Review of a nanobody design against a DUF1398 domain-containing protein

The target is a DUF1398 domain-containing protein from Actinomycetota, and the binder is a 116-residue nanobody (VHH).

Target sequence: MSSAIENLQAAHERAAQLRPRAHGFPLVAEVLRQAGVNRYHHSIPSGTTLYLTDAGAVVMQADPVVSGMTDVAPWNRDALIAAIRTDQAGDTSYSQFTRSCWEAGVVNYDVDLSGRTCTYAGAGGEQYVESYPQVEVDQR

Starting design: QVQLVESGGGLVQPRGSLRLSCAASGFTNDYILVSWYRQAPGKEREMVSTIFSGDGRTNYSDSVKGRFTISRDNAKNTVYLHMNSLKPEDTAVYYCNAIFPLRDPWGQGTQVTVSS

Computed backbone of the complex, before any changes:
């Protein structure tokens, strides 16, 4: 197991240790940032996440959303925003959220941990950007 | 409103055993890490055990090492916490949590009570 994989796993474990203080995703993101994760990119149809870290790049492969040849839906910003708001309210599972994004024409999202943004991207170069709040996490 | 469901809690005698289950709605192997936590009355919630989706690496808090085992059943998309040699100090609400690339949902909790 490479140093980059070990660092990424250790960061997720540290986030789990700190989670009882209840900051949700912004807490996980800040722990990853402190561990040297600069950004990560998630391809929705393939289920592939690429983490770019100071210790090297890491791929996390989940199950694909699609199989075979399939059309990409037209970009639908309103449907994407609705999917995000429904998910933020806790009304969908993560796989339901991912499928809703795909059906709204989203092909990937990119998380910039220093900028604290999540950028959703469509096949025609469309983008929708949301920010998440800064949280304080004690340095190691 | 939560996408994880815990079950298997209950009342048990000291030195007894229980198996808790954490089932993920919308499941698959796309989680990064699943963790069990517990919160005893008047105490802060604490991490009990973790399991990674990829290589299945596990970790345990010192208070449960040797007594609790975390495992997963990929066919059922379920993570288990096998609790043996239970003590009154294990009495708590047990929660599961999962980390995904953009979300980290919690369950509602299941009560475990170890009588004296």
């Amino acid at each position: 197991m490479s140093s980059a994989i070990e660092n990424l796993q250790a960061a997720h474990e540290r986030a789990a240790q700190l989670r009882p203080r209840a900051h949700g995703f912004p807490l996980v993101a800040e722990v990853l940032r402190q561990a040297g994760v600069n950004r990560y990119h998630h391809s929705i149809p393939s289920g592939t996440t690429l983490y770019l870290t100071d210790a090297g790049a890491v791929v996390m492969q989940a199950d694909p959303v699609v199989s075979g040849m399939t059309d990409v839906a037209p970009w639908n910003r309103d449907a994407l925003i609705a999917a995000i708001r429904t998910d933020q309210a806790g009304d969908t599972s993560y796989s339901q959220f991912t499928r809703s994004c795909w059906e709204a024409g989203v092909v990937n999202y990119d998380v910039d941990l220093s900028g604290r943004t999540c950028t959703y991207a469509g096949a025609g170069g469309e983008q929708y950007v949301e920010s998440y709040p800064q949280v304080e996490v004690d340095q190691r | 409103q939560v996408q994880l469901v815990e079950s298997g809690g209950g009342l048990v005698q000291p030195r007894g055993s229980l198996r808790l289950s954490c089932a993920a709605s919308g499941f698959t192997n796309d989680y990064i890490l699943v963790s069990w936590y517990r919160q005893a009355p008047g105490k802060e919630r604490e991490m009990v055990s973790t399991i990674f989706s990829g290589d299945g690496r596990t970790n345990y808090s010192d208070s449960v090492k040797g007594r609790f085992t975390i495992s997963r059943d990929n066919a059922k998309n379920t993570v288990y916490l096998h609790m043996n040699s239970l003590k009154p100090e294990d009495t708590a609400v047990y929660y599961c949590n999962a980390i995904f690339p953009l979300r980290d949902p919690w369950g509602q909790g299941t009560q475990v009570t170890v009588s004296s």

Residues are numbered sequentially along each chain, not by an antibody scheme. All structures and effects described here come from computation, not experiment.

The starting design lies along a target helix running through Q9, H12, E13, A16, Q17 and R19. The binder meets it with I32 and L33 from CDR1, with F52, R57 and N59 from CDR2, and with framework residues Y37, M47 and W106. CDR3 spans the target's R19, Y94 and D87, forming salt bridges with the two charged residues, and reaches a cluster of aromatic side chains. Each mutant is made from the current lead, initially this design, and compared with it.

Mutant 1. L102F changes the CDR3 leucine that sits among the target's F25, F97, Y109, C118 and Y120. The edit is classed as strongly affinity-reducing in the prediction. No reliable binding pose emerges. The pocket is hydrophobic, but it probably lacks room for a rigid ring where a branched aliphatic side chain fits.

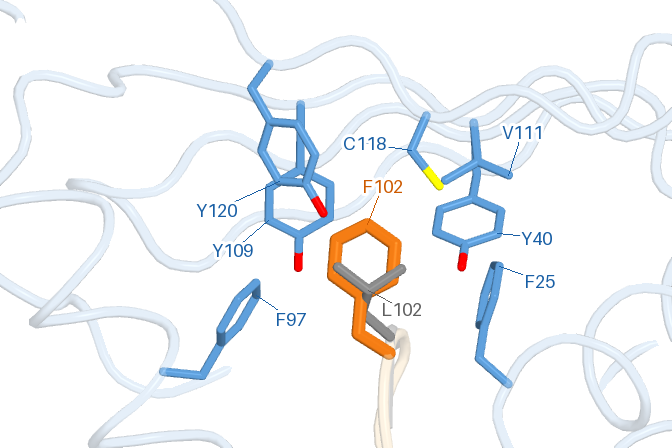
L102F among target residues F25, F97, Y109, C118 and Y120, with the old side chain in gray, the new one in orange and the target's residues in blue. Here and below, any dashes link polar atoms that lie close in one sampled model; some don't hold up in repeat predictions, and the text doesn't count them.

Mutant 2. R57L replaces a CDR2 arginine that hydrogen-bonds to the target's Q9. Applied to this binder, the edit is predicted to be roughly neutral for binding, and it is not kept. Leucine only grazes Q9, while the binder's T50 gains a hydrogen bond to target E13 and its F52 meets target H12. The arginine's bond seems to be worth little, or to be easily offset.

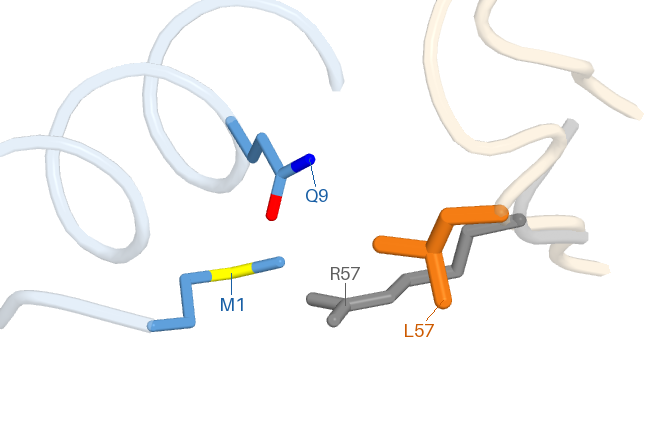
R57L beside target residues M1 and Q9.

Mutant 3. D104E lengthens a CDR3 acid that rests against the target's R19 and G24 and forms a salt bridge with R19. Taken alone, this variant may well bind more tightly, by prediction, and it becomes the current lead. Glutamate keeps the salt bridge, packs against target R19, F25 and V28, and hydrogen-bonds to the F25 backbone; its own backbone also bonds to R19. The extra methylene probably lets the same charge reach further into the site.

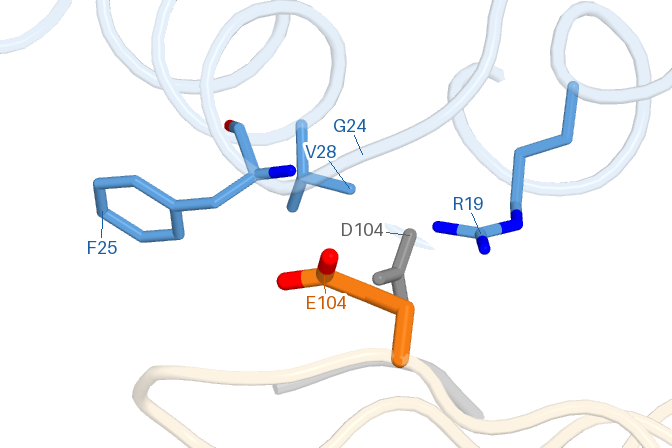
D104E with target residues R19, G24, F25 and V28.

Mutant 4. I32V shortens a CDR1 side chain that lies against the target's H12 and M60 in the current lead. When the edit is modeled, the complex is greatly destabilized. Valine still touches H12 but loses M60, and the binder shifts, gaining some polar contacts while its F100 comes away from target Y94. The missing methyl group appears to help seat the whole binder.

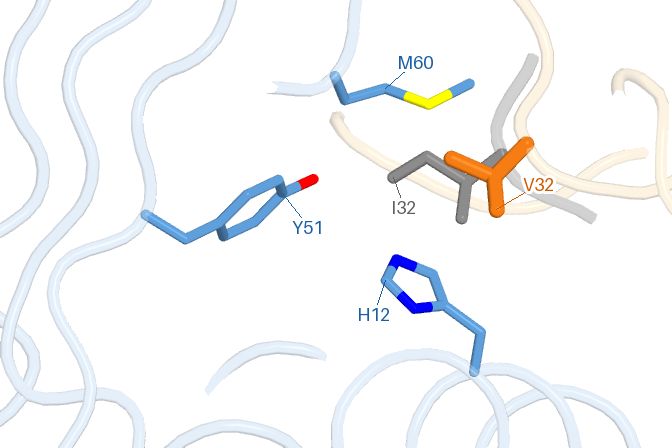
I32V near target residues H12, Y51 and M60.

Mutant 5. P101G alters a CDR3 proline that packs against the target's Y94 and Y109 and makes a backbone hydrogen bond to its Y40. All told, the variant is expected to bind far more weakly. The model cannot place it with confidence. Proline likely supplies both a nonpolar surface for the tyrosines and a stiff backbone that positions the neighboring L102, and glycine offers neither.

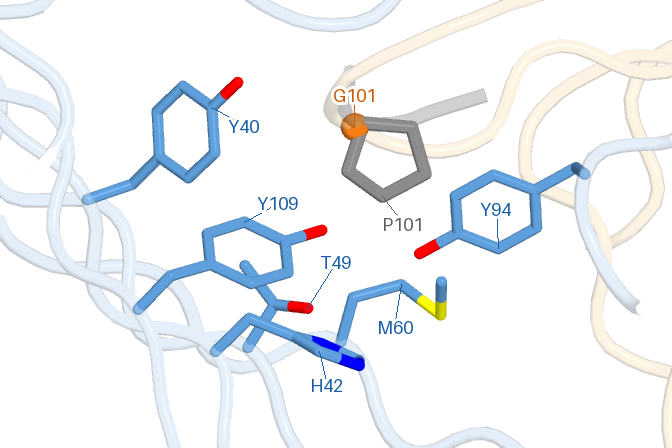
P101G with target residues Y40, Y94 and Y109.

Mutant 6. I99T puts a hydroxyl at a CDR3 position where isoleucine only brushes the target's H12, R19 and V28. The predicted classification is affinity-enhancing, and the current lead now carries D104E and I99T. Threonine hydrogen-bonds to R19, and the binder's N97 also packs against that arginine. A small polar residue seems to suit this charged neighbor better than a loosely packed hydrophobic one, and threonine retains isoleucine's beta branch.

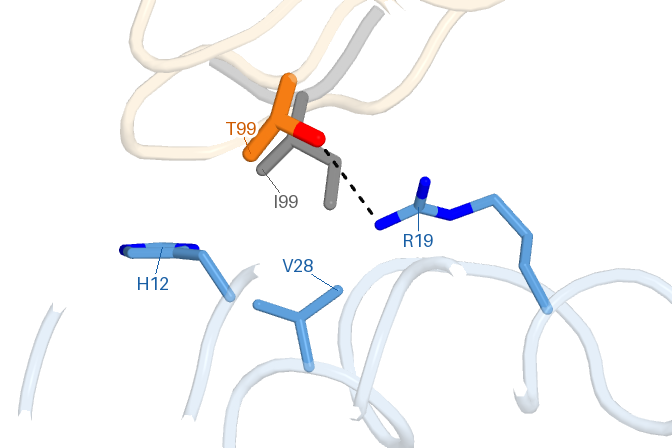
I99T with target residues H12, R19 and V28.

Mutant 7. F52T removes the CDR2 ring that lies against the target's Q9 and H12. In this binder, the edit is predicted to be detrimental to binding. Threonine contacts target E13 instead, and the binder's R57 loses its bond to Q9. The binder's D30 also gains a backbone bond to target D63, at the price of bringing two acids together. A broad ring probably covers this part of the helix better than a short side chain can.

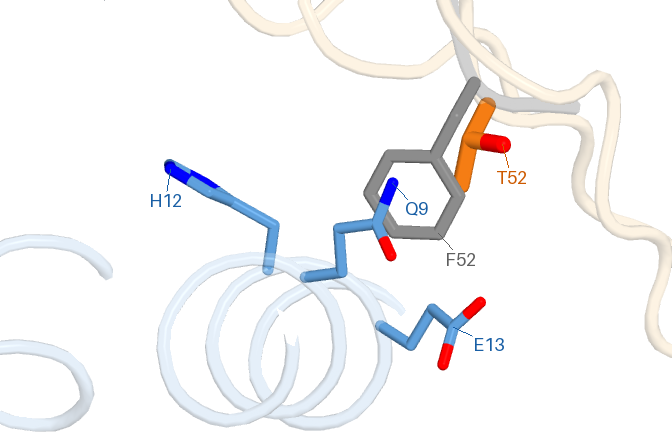
F52T against target residues Q9, H12 and E13.

Mutant 8. R57G strips away the CDR2 side chain that hydrogen-bonds to the target's Q9. On its own, the variant may well bind about as tightly as the current lead in the model, and the lead is unchanged. Glycine makes no lasting contact, and the binder's D55 also loses its bond to Q9, while its G26 gains a backbone bond to target S95. As with leucine, hydrogen bonding to Q9 appears dispensable.

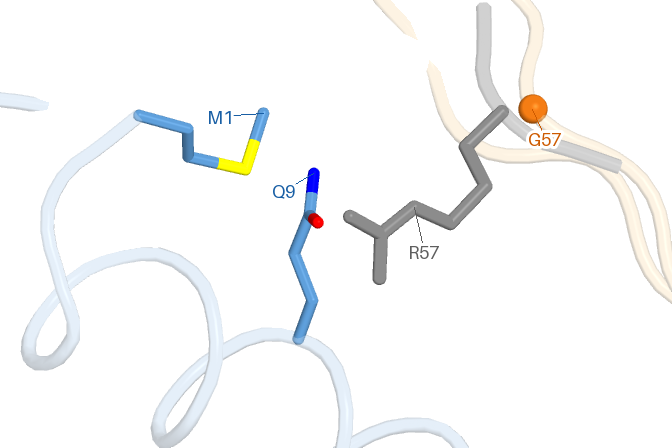
R57G beside target residues M1 and Q9.

Mutant 9. R57Y places an aromatic ring at the same CDR2 position, again replacing the arginine bonded to target Q9. With this edit, the modeled complex is severely destabilized. Tyrosine only skims target E13, and more distant contacts change: the binder's Q3 leaves target S93 and its L102 leaves target C118. Losing arginine is unlikely to be the cause, since leucine and glycine are tolerated. The ring may be awkward here, but the contacts do not explain so large a drop.

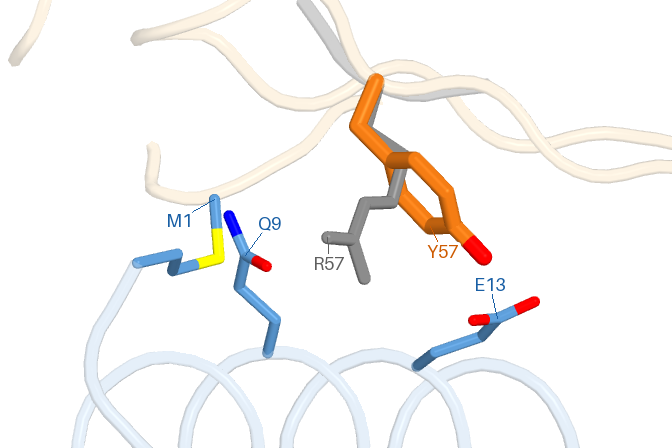
R57Y near target residues M1, Q9 and E13.

Mutant 10. Y31E exchanges a CDR1 tyrosine, in marginal contact with the target's M60, for an acid. Overall, the variant is predicted to bind much more weakly. It yields no dependable pose. So faint a contact cannot account for that; the ring may support the shape of CDR1, or the added charge may be unwelcome on a loop that approaches target D63.

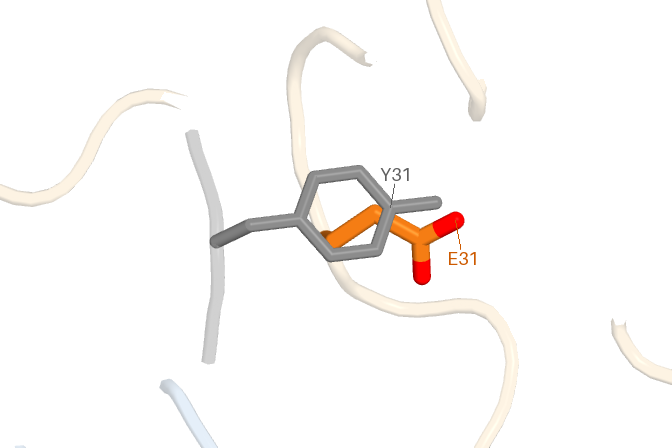
Y31E, with no target residue close enough to be drawn.

Mutant 11. S53L enlarges a CDR2 serine that just reaches the target's M60. The computed classification is affinity-reducing, by a wide margin. Leucine finds no stable partner on the target, and the binder loses contacts from N59 to target E13, from N97 to target R19 and from L102 to target C118, though it gains a few others. The added bulk may disturb the binder's own loops, so a nearby methionine is no guarantee of hydrophobic packing.

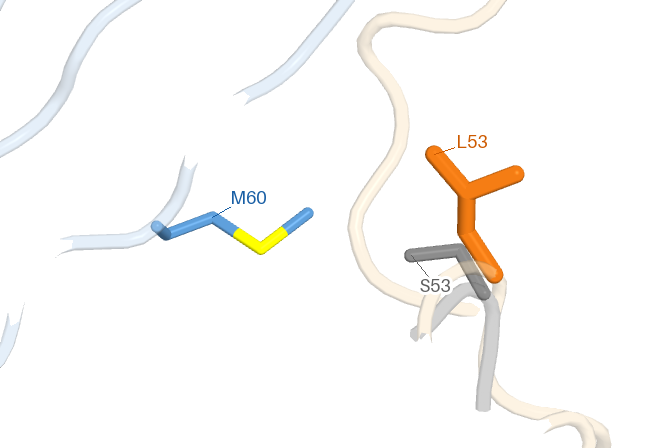
S53L near target residue M60.

Mutant 12. L33Y swaps the CDR1 leucine resting on the target's H12 for a larger aromatic residue. Applied to the current lead, the edit is predicted to be highly detrimental to binding. No convincing complex is found. This position faces the target helix at close range, and the space probably matches leucine too closely to accept tyrosine.

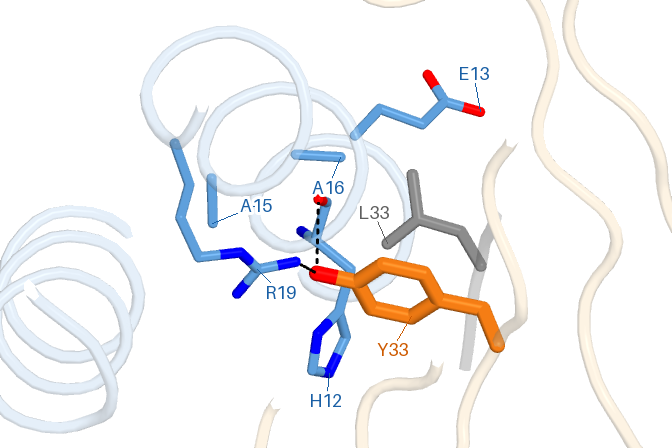
L33Y facing target residues H12, E13, A16 and R19.

Mutant 13. N29V replaces a CDR1 asparagine that, in the current lead, hydrogen-bonds to both the side chain and the backbone of the target's D63. Considered alone, the variant may well bind far less tightly, according to the model. Its placement on the target is uncertain. Valine's side chain cannot make those bonds, and its branching may also strain a loop conformation that asparagine allows.

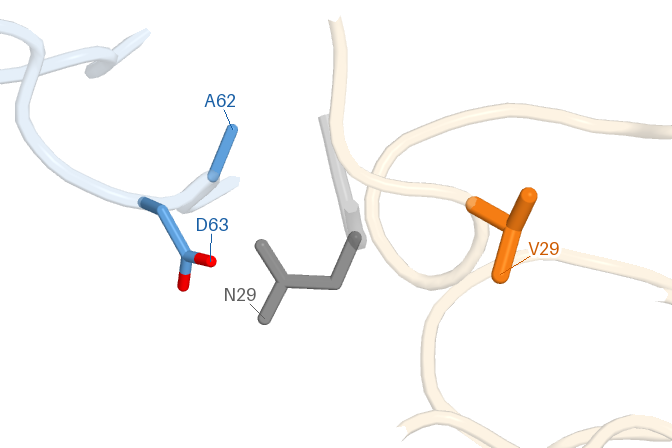
N29V laid onto the earlier design's pose, with target residues A62 and D63.

Mutant 14. F27Q changes a CDR1 phenylalanine that has no consistent contact with the target. When the edit is modeled, the complex is stabilized, and F27Q joins D104E and I99T in the current lead. Glutamine hydrogen-bonds to the backbone of target P64, and the binder's L102 regains a contact with target F97 that it lost with I99T. A flexible amide can apparently use a backbone partner that the phenyl ring cannot.

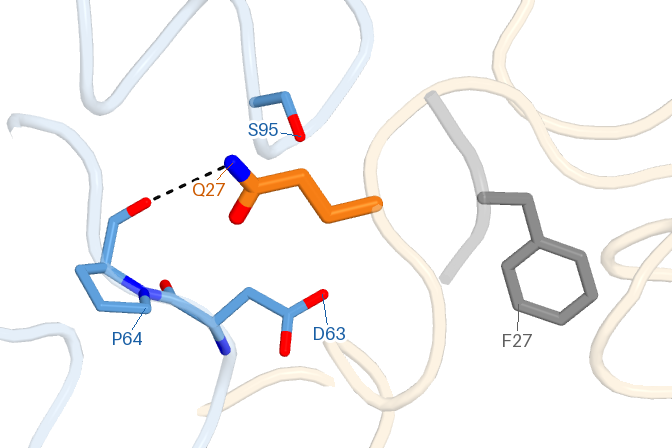
F27Q with target residues D63, P64 and S95, the old binder laid onto the new pose.

Mutant 15. S35G removes a small side chain at the end of CDR1 that lightly touches the target's A16. On balance, the variant is expected to bind no differently, and it is not carried forward. Glycine has no regular contact, and the binder's Y37 loses a hydrogen bond to target R19 while its N97 stops packing there. The serine and these secondary contacts seem to contribute little.

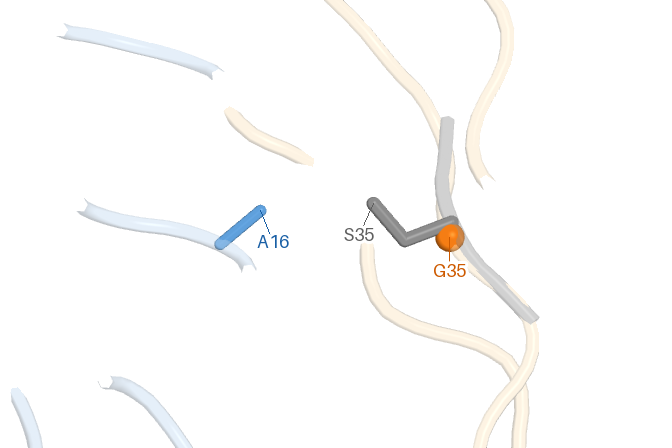
S35G beside target residue A16.

Mutant 16. P101G is now applied to the lead that includes I99T and F27Q, where the proline still packs against target Y94 and Y109 and bonds through its backbone to target Y40. The prediction classes it as sharply affinity-reducing. Once more there is no trustworthy pose. The gains made elsewhere apparently cannot replace the proline's packing and rigidity.

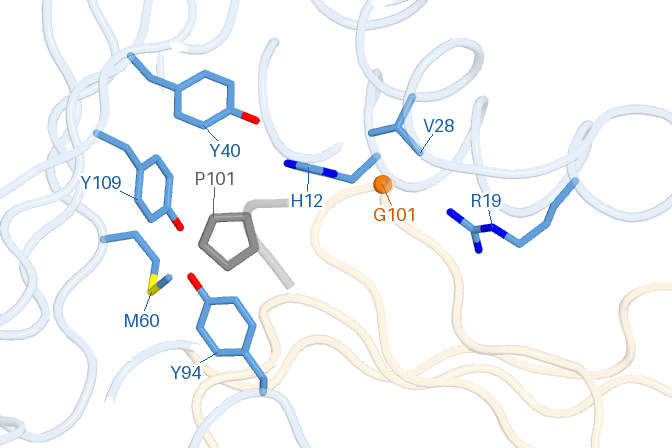
P101G laid onto the earlier design's pose, with target residues Y40, Y94 and Y109.

Mutant 17. P101E puts an acid in place of that same proline, beside the target's Y40, Y94 and Y109. For this binder, the edit is predicted to be very detrimental to binding. The model settles on no clear pose. Glutamate and glycine fare alike, which points to the loss of the compact, rigid ring as the shared cause, although a charge among these tyrosines may add to the cost.

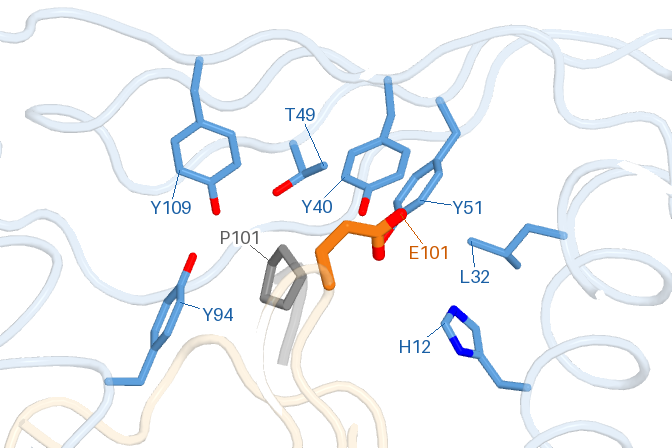
P101E laid onto the earlier design's pose, with target residues Y40, Y51, Y94 and Y109.

Mutant 18. L33S makes the CDR1 residue that packs against the target's H12 small and polar. Taken alone, this variant may well have a much lower predicted affinity than the current lead. Serine holds no steady contact with the helix. Together with the tyrosine result, this suggests that the position needs a nonpolar side chain of about leucine's size.

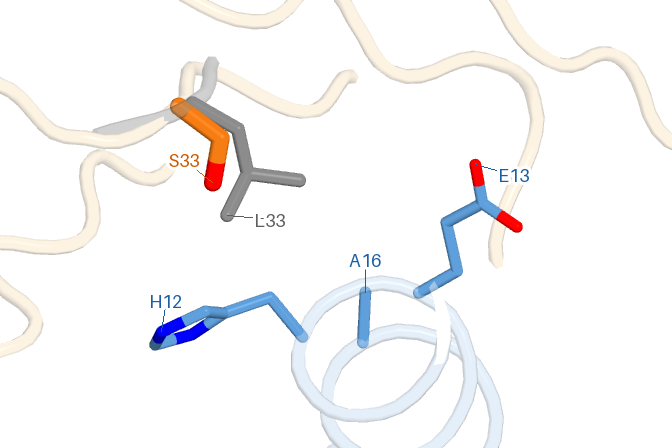
L33S facing target residues H12, E13 and A16.

The best design overall is mutant 14, which carries F27Q, I99T and D104E. It is predicted to bind far better than the starting design, and its interface is modeled with confidence.

Final design: QVQLVESGGGLVQPRGSLRLSCAASGQTNDYILVSWYRQAPGKEREMVSTIFSGDGRTNYSDSVKGRFTISRDNAKNTVYLHMNSLKPEDTAVYYCNATFPLREPWGQGTQVTVSS

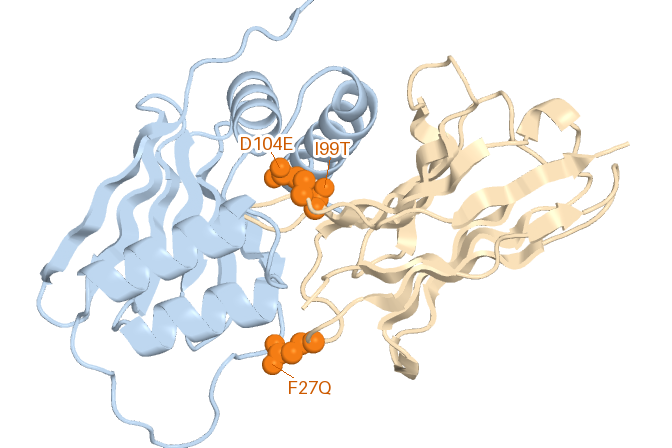
The whole final complex, with the target in pale blue, the binder in pale orange and the side chains that differ from the start as orange spheres.

The predictions favor a binder that fits two nonpolar sites closely. In CDR3, P101 sits against the target's Y94 and Y109, and L102 fills the pocket lined by target F25, F97, Y109, C118 and Y120. At the target's H12, the model prefers isoleucine at binder position 32, leucine at 33 and an aromatic ring at 52. Every substitution tried at these positions lowers predicted binding.

The predicted gains come from polar side chains that reach a partner. Near the target's R19, threonine is favored at binder position 99 and glutamate at 104, although in the final model E104 retains its packing and its bond to the target's F25 backbone without a clear salt bridge. Near the target's D63 and P64, the favored residues are glutamine at binder position 27 and asparagine at 29. The binder's R103 pairs with target D87 and its D30 lies close to the like charge of target D63, but neither position has been varied.

The predictions leave some freedom at binder positions 35 and 57, where glycine is tolerated, as is leucine at 57. They argue against tyrosine at 57, an acid at 31 and leucine at 53, even though the last two positions hardly touch the target. Above all, they disfavor replacing P101 or changing the size of the side chains at 32, 33 and 102.